# Mutating a minibinder against a DUF4406 protein

The target is a DUF4406 domain-containing protein from Mucilaginibacter.

Target sequence: MLKLLTKTRFLIQLTTTLTKSKSQVVYIAGKVTGLPVNEFQAKFAAAKEKLQAQGFSVLNPCDFIAPDEDWKTAMRKATTLLNMADHIYMLPDWRDSAGAILEHRLAVKFGLNTMYE

Starting binder sequence: MSEEEKEEIRRKRREFREYLLKGGISLFDDEESVEKLAELYKELKEEGDPILIKFAADNLLIIAALNPEFKDKVEKIIKQ

Predicted starting complex, target first:
């Protein structure tokens, strides 16, 4: 029951983000682990604003994945989000993050276009 | 890869995305999601589009990597 409600909220939020979109969809990837929550949320939010100003629909993982989520669950959600994206946007610190490196490899496998900040 | 090939892959990705949205998106978190993706995989194999088949197979393989309890099930689905 609780897991179903969480899946429903995730799906609703994702659908809402995508239904605003005749535009291309960008997923943001970068370092989270080892950074204060406010610090990594601020840099992802700044990237989101920049990309939205350029006309993209943005999948910011900070909007979908809680900061205290365990790594496997976070990667499950991130993989779902990557399936919905047209582009992956790599923040400068992405090479210092195992999660962002994995997301980059998945994006290449899925045929996403890679953008770098 | 040529721009034409990139555009074809992008077009097929959007088509695959629509399949995922219709069937419920959370393909990695429960057995119901695995079963829905397996059914989609079988439908896509019947239709014969190799790009869409690969997208479905790749997602099933990622499920097996992230969820060991589904590993045997996914391997049997893909091997058929």
């Amino acid at each position: 029951m609780l897991k179903l409600l969480t899946k429903t909220r995730f799906l609703i939020q994702l659908t809402t983000t995508l239904t605003k979109s005749k535009s291309q969809v960008v997923y943001i990837a970068g370092k989270v682990t080892g950074l204060p929550v406010n610090e990594f949320q601020a840099k992802f939010a700044a990237a989101k604003e920049k990309l939205q100003a350029q006309g993209f629909s943005v999948l910011n993982p900070c909007d979908f994945i809680a900061p205290d989520e365990d790594w496997k669950t976070a990667m499950r959600k991130a993989t779902t989000l990557l399936n919905m994206a047209d582009h992956i946007y790599m923040l400068p610190d992405w090479r210092d993050s195992a999660g962002a490196i994995l997301e980059h490899r998945l994006a290449v496998k899925f045929g996403l276009n890679t953008m770098y900040e | 890869m040529s721009e034409e090939e990139k555009e074809e892959i992008r077009r097929k990705r959007r088509e695959f995305r629509e399949y995922l949205l219709k069937g419920g998106i959370s393909l990695f978190d429960d057995e119901e999601s695995v079963e829905k993706l397996a059914e989609l995989y079988k439908e896509l194999k019947e239709e014969g589009d190799p790009i869409l088949i690969k997208f479905a197979a790749d997602n099933l393989l990622i499920i097996a990597a992230l969820n060991p309890e589904f590993k045997d099930k996914v391997e049997k689905i893909i091997k058929q």

Every structure and binding effect described here is a computational prediction, not a measurement.

## Round 1: G24K and F28T

Both mutations fall in the binder loop between helices 1 and 2. G24 has no steady contact with the target, and F28 only grazes target R76 and T80. On this prediction, the pair would make binding stronger, so it becomes part of the working design.

T28 settles against target F10 and K77, while K24 just brushes target K7. Nearby, binder D29 gains a salt bridge with target K3, and binder D30 trades target K7 for R76. The smaller threonine may let the loop sit better, though neither mutation can be credited alone.

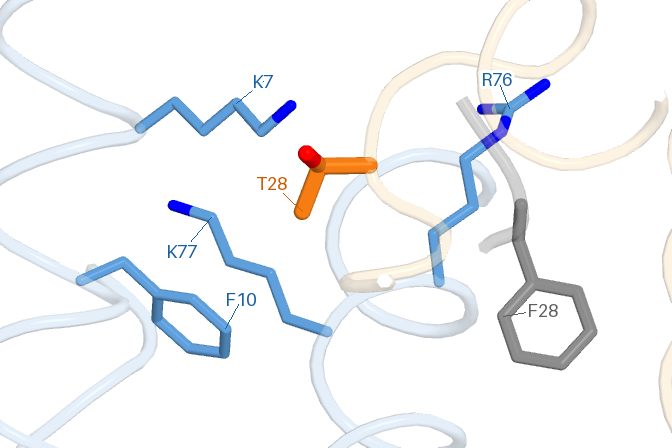
F28T near target K7, F10, R76 and K77, with the old binder laid onto the new pose, the old side chain gray, the new one orange and target residues blue. Only one of the repeated predictions is pictured each time, with dashes for its possible hydrogen bonds; a bond that most other predictions lack is treated as absent in the text.

## Round 2: R13L and L66W

R13, on binder helix 1, hydrogen-bonds to the side chain and backbone of target N83 and lies against F110 and L112. L66, on binder helix 3, rests on target W71 and M75 and makes a backbone hydrogen bond to K72. The pair greatly weakens predicted binding and is dropped.

The variant cannot be placed reliably on the target, so there are no new contacts to read. Leucine cannot replace arginine's hydrogen bonds, and tryptophan may be too bulky, but either mutation could be responsible.

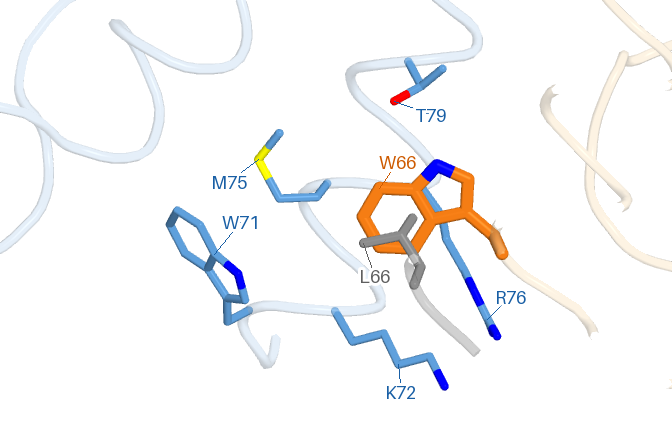
L66W with target W71, K72, M75, R76 and T79.

## Round 3: E32W

E32, on binder helix 2, forms a salt bridge with target K7. The E32W variant's computed binding is weaker than that of the working design, which stays as it is.

W32 lies against target K7 but cannot pair with its charge. Binder T28 also loses target F10, and binder D30 loses its bridge to target R76. Nonpolar contact seems a poor substitute for a charge pair here.

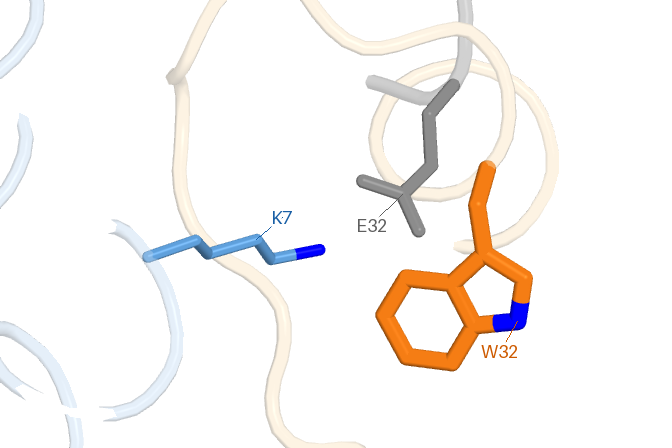
E32W beside target K7.

## Round 4: N59Q

N59, on binder helix 3, hydrogen-bonds to target N83. Glutamine carries the same amide on a side chain one carbon longer. The predicted effect is strongly unfavorable for binding, and N59 stays.

Q59 bonds to target R76 instead, and the binder shifts. Helix 1 picks up other contacts, but its L20 leaves target N83 and its L21 leaves target M84. Hydrogen bonds depend closely on distance and angle, so asparagine's shorter reach probably suits this site.

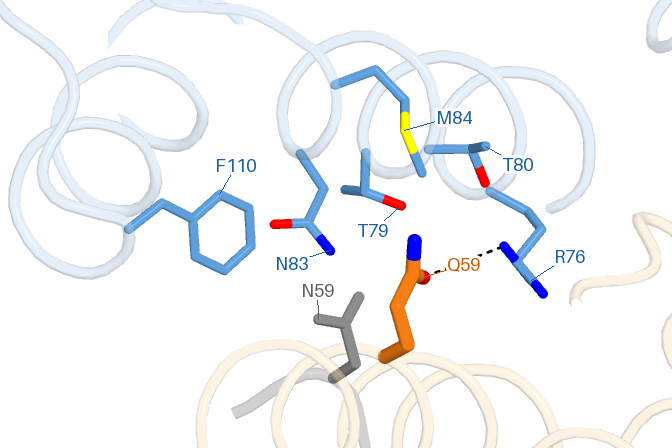
N59Q among target R76, T79, T80, N83, M84 and F110.

## Round 5: S26H and D29E

In the binder loop, S26 touches target L11 and makes a backbone hydrogen bond to target T80, while D29 pairs with target K3. With both mutations applied, binding is expected to be much reduced, and neither is kept.

H26 only skims target T80. E29 turns from target K3 to R76, and binder D30 switches from target R76 to K7. The larger side chains may disturb the loop's fit, although this round cannot separate their effects.

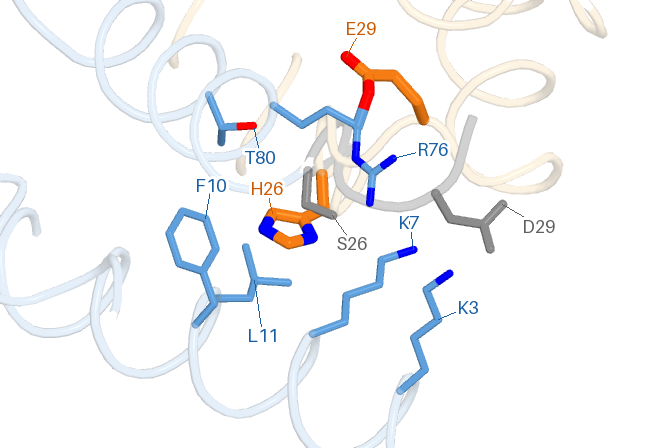
S26H and D29E with target K3, K7, F10, L11, R76 and T80.

## Round 6: E32G

Glycine removes the side chain of binder E32, the helix 2 partner of target K7. By this prediction, E32G would make binding weaker, so the glutamate remains.

G32 makes no steady target contact, and binder D29 loses its bridge to target K3. Since both a very large and a very small replacement fare worse, the missing negative charge is the simplest shared explanation. Glycine may also loosen the helix.

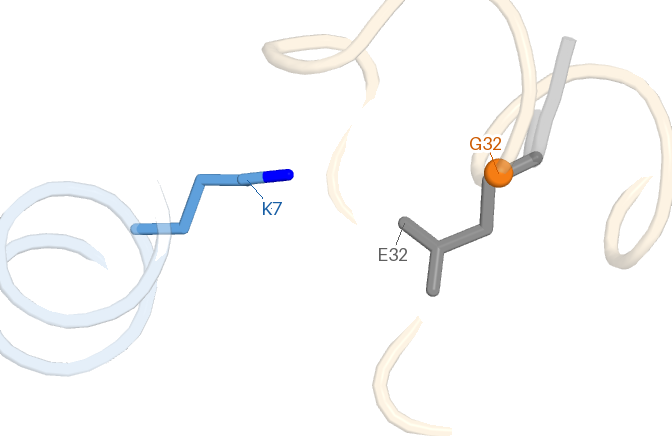
E32G beside target K7.

## Round 7: S26R

This mutation changes only binder S26, the loop residue that meets target L11 and T80. S26R sharply weakens modelled binding and is discarded.

R26 keeps both contacts, so the explanation probably lies with its neighbors. Binder L27 loses target T79, binder T28 loses target F10, and binder D29 swings from target K3 to R76. As with histidine, a large residue here may force the loop to rearrange.

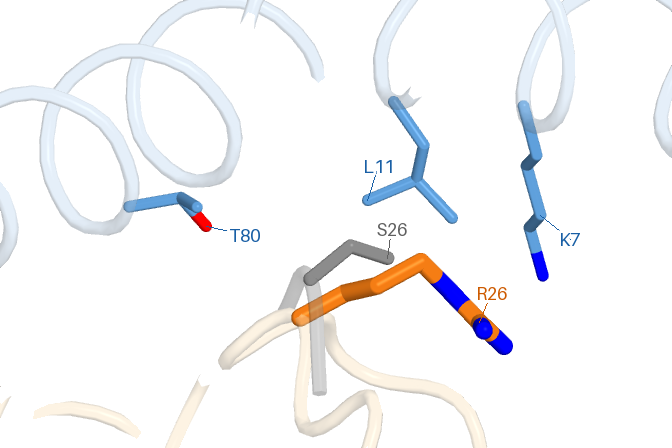
S26R with target K7, L11 and T80.

## Round 8: K24S and L27Y

In the same binder loop, K24 lightly touches target K7 and L27 rests on target T79. This variant's predicted binding is weaker than the working design's, and it is set aside.

S24 stays marginal, brushing target K7 and L11. Y27 spreads across target R76, T79 and T80, with hydrogen bonds to T80 and N83. However, binder S26 loses its bond to target T80, T28 its contact with target F10, and D29 its bridge to target K3. One residue's gains may be outweighed by its neighbors' losses.

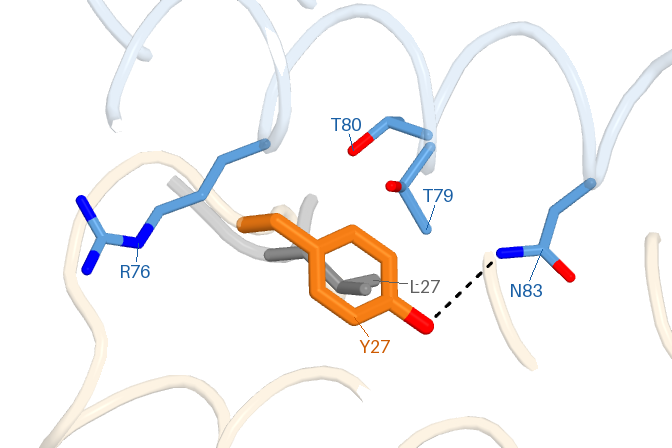
L27Y with target R76, T79, T80 and N83.

## Round 9: E47S

E47 sits on binder helix 2 and has no steady contact with the target. The computed effect of E47S is about neutral for binding, and the working design keeps E47.

Serine makes no steady contact either, which suggests that this position has little part in the interface.

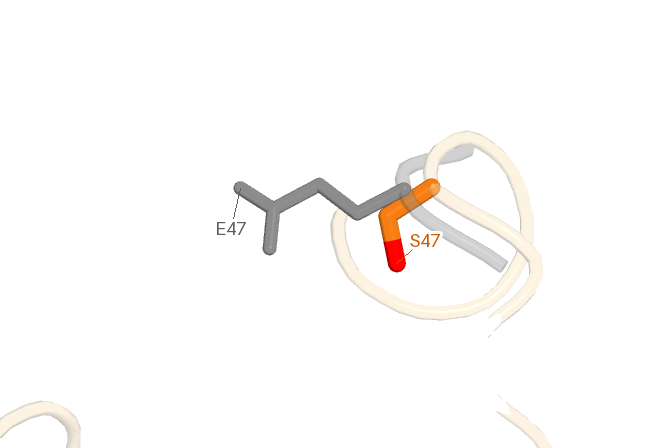
E47S, with no target residue near enough to be drawn.

## Round 10: K24G and N67E

Binder K24 grazes target K7, and binder N67, in the loop after helix 3, grazes target R76. With both mutations applied, predicted binding is roughly maintained, and the working design does not change.

G24 brushes target K7 and L11, while E67 forms salt bridges with target K72 and R76. Such bridges can bring little net gain, because charged groups give up contact with water to form them. The result also hints that K24 mattered little in round 1, unless the two mutations here offset each other.

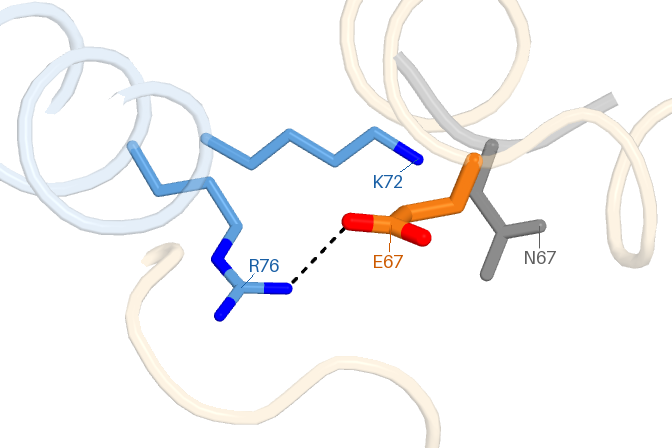
N67E with target K72 and R76.

## Round 11: R13A and D29K

Binder R13 reaches from helix 1 to target N83, F110 and L112, and binder D29 pairs with target K3 from the loop. As modelled, these mutations would make binding far weaker, so neither is carried forward.

A13 retains only a faint contact with target F110. K29 lies along target R76, with the K3 bridge gone, and binder S26 and T28 lose contacts too. Both the shortening at 13 and the charge reversal at 29 are plausible causes.

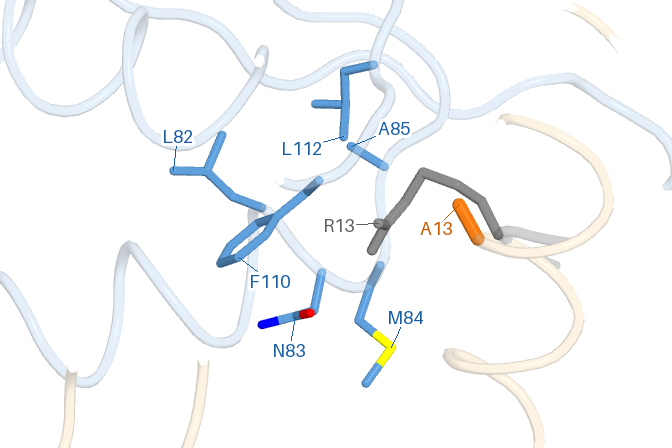
R13A with target L82, N83, M84, A85, F110 and L112.

## Round 12: R13T and L20N

Both positions are on binder helix 1, where R13 bonds to target N83 and L20 lies against target N83 and M84. The pair severely weakens computed binding and is dropped.

T13 has no steady target contact, and N20 only skims target L11 and M84. The binder shifts, separating its R17 from target D86 and its L21 from target M84. Short polar residues probably cannot hold this helix in place, though their separate contributions are unknown.

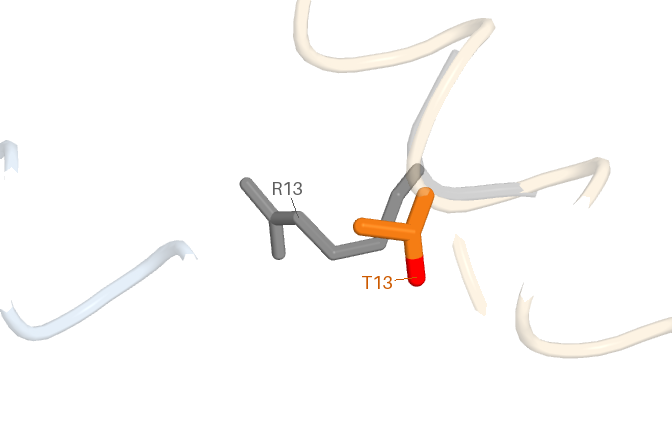
R13T, with the old binder laid onto the new pose and no target residue near enough to be drawn.

## Round 13: D29N

Binder D29 forms the loop's salt bridge with target K3, and asparagine has nearly the same shape without the charge. The variant's predicted binding is far weaker than that of the working design, so D29 stays.

N29 hydrogen-bonds to target R76, while binder D30 moves from target R76 to K7. Glutamate, lysine and asparagine at 29 all abandon K3 for R76, suggesting that both the charge and the short reach of aspartate help orient the loop.

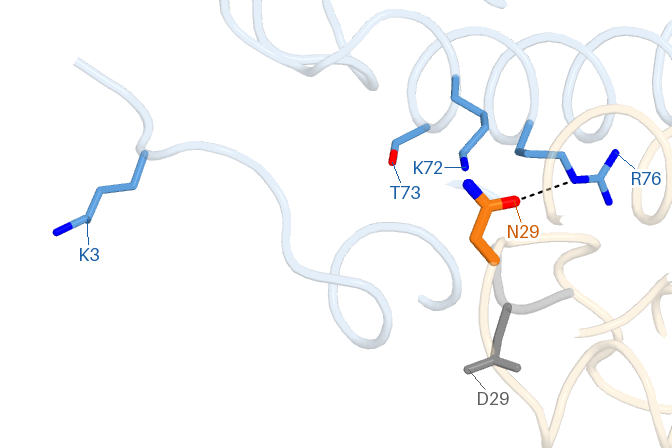
D29N with target K3, K72, T73 and R76.

## Round 14: D30P

D30 begins binder helix 2, where it lies against target R76 and forms a salt bridge with it. The predicted effect of D30P is strongly favorable for binding, and it joins the working design.

P30 gives up the bridge but stays against target R76. Binder L27 now rests on that arginine too, and both L27 and T28 gain backbone hydrogen bonds to it. Proline restricts backbone motion and often suits the start of a helix, so it may hold the preceding loop in a shape that fits the target.

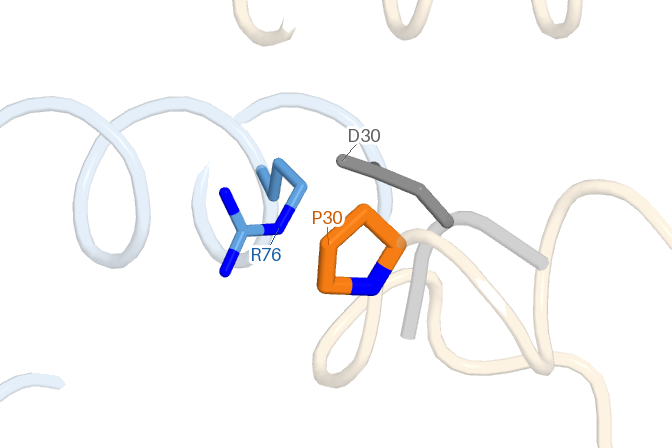
D30P beside target R76.

## Round 15: R17K and N67D

R17, on binder helix 1, lies against target M84, bonds to its backbone and pairs with target D86. Binder N67, just past helix 3, now hydrogen-bonds to target R76. With these mutations applied, binding is expected to be reduced, and they are not kept.

K17 holds on to target M84 but loses D86, as does binder R14, and binder S26 loses target F10 and L11. D67 gains a salt bridge with target R76. Arginine's broad charged tip may serve two partners better than lysine can, although D67 could share the blame.

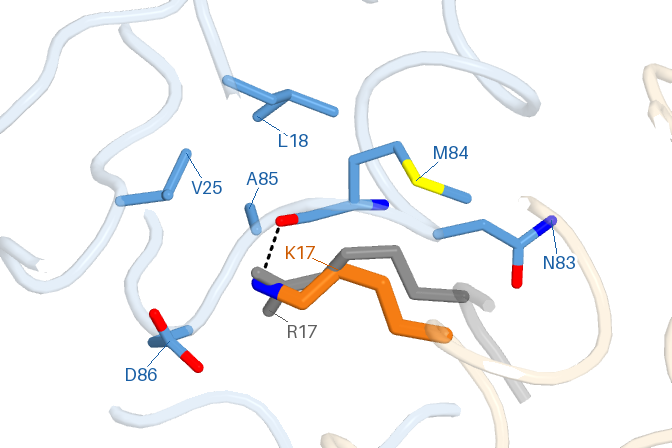
R17K with target L18, V25, N83, M84, A85 and D86.

## Round 16: I9K and N59D

I9, on binder helix 1, grazes target F110 and G111, while N59, on binder helix 3, bonds to target N83. On this prediction, the pair would make binding much weaker, and it is discarded.

K9 just brushes target G111, and D59 keeps the N83 bond, so the direct contacts explain little. Elsewhere, binder L20, S26 and L27 each lose an interaction. Placing a charge against a neutral partner at 59 may be costly, but its effect is not separated from that of I9K.

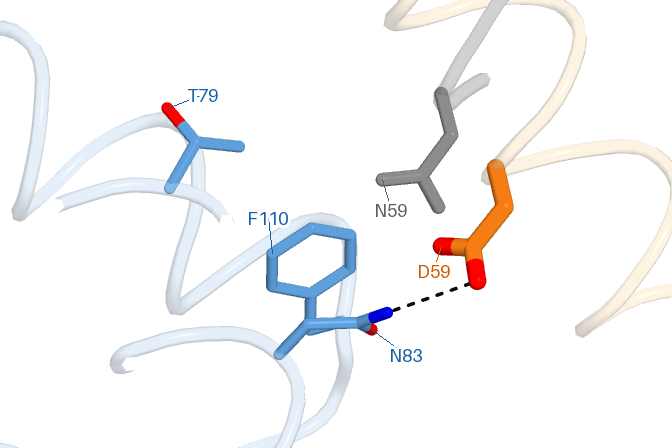
N59D with target T79, N83 and F110.

## The final design

The best design is the one from round 14, carrying G24K, F28T and D30P. Its predicted binding is far better than that of the starting binder, and its interface is modelled with confidence.

Final binder sequence: MSEEEKEEIRRKRREFREYLLKGKISLTDPEESVEKLAELYKELKEEGDPILIKFAADNLLIIAALNPEFKDKVEKIIKQ

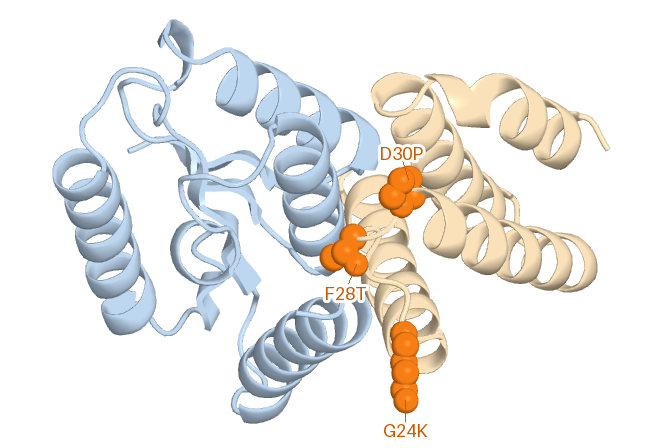
The whole final complex, with the target pale blue, the binder pale orange and the side chains that differ from the start as orange spheres.

## What this target wants from a binder

On binder helix 1, the predictions favor arginines at 13 and 17, which combine polar bonds to target N83, M84 and D86 with contact against F110 and M84. Binder R14 also pairs with target D86, and the leucines at 20 and 21 cover the area around target M84. The evidence for 13, 17 and 20 comes from paired mutations, so it is less direct.

In the binder loop and helix 2, they favor compact residues and a restrained backbone. Serine at 26, leucine at 27 and threonine at 28 fit against target F10, L11 and the helix bearing R76 and T80. Proline at 30 gives the clearest gain from a single mutation. Aspartate at 29 and glutamate at 32 supply negative charges for target K3 and K7.

On binder helix 3, they favor asparagine at 59, facing target N83. The model also places binder I62 on target T79, L106 and F110, binder L66 on target W71 and M75, and binder D58 opposite target K109, though none of these three is tested alone. Binder position 47, and probably 24, appears tolerant.

The predictions argue against bulky residues at binder position 26, losing the acids at 29 or 32, lengthening 59, and probably shortening 13. Extra salt bridges from 67 bring no evident benefit in the pairs tried. A new contact is best judged together with what it does to the contacts around it.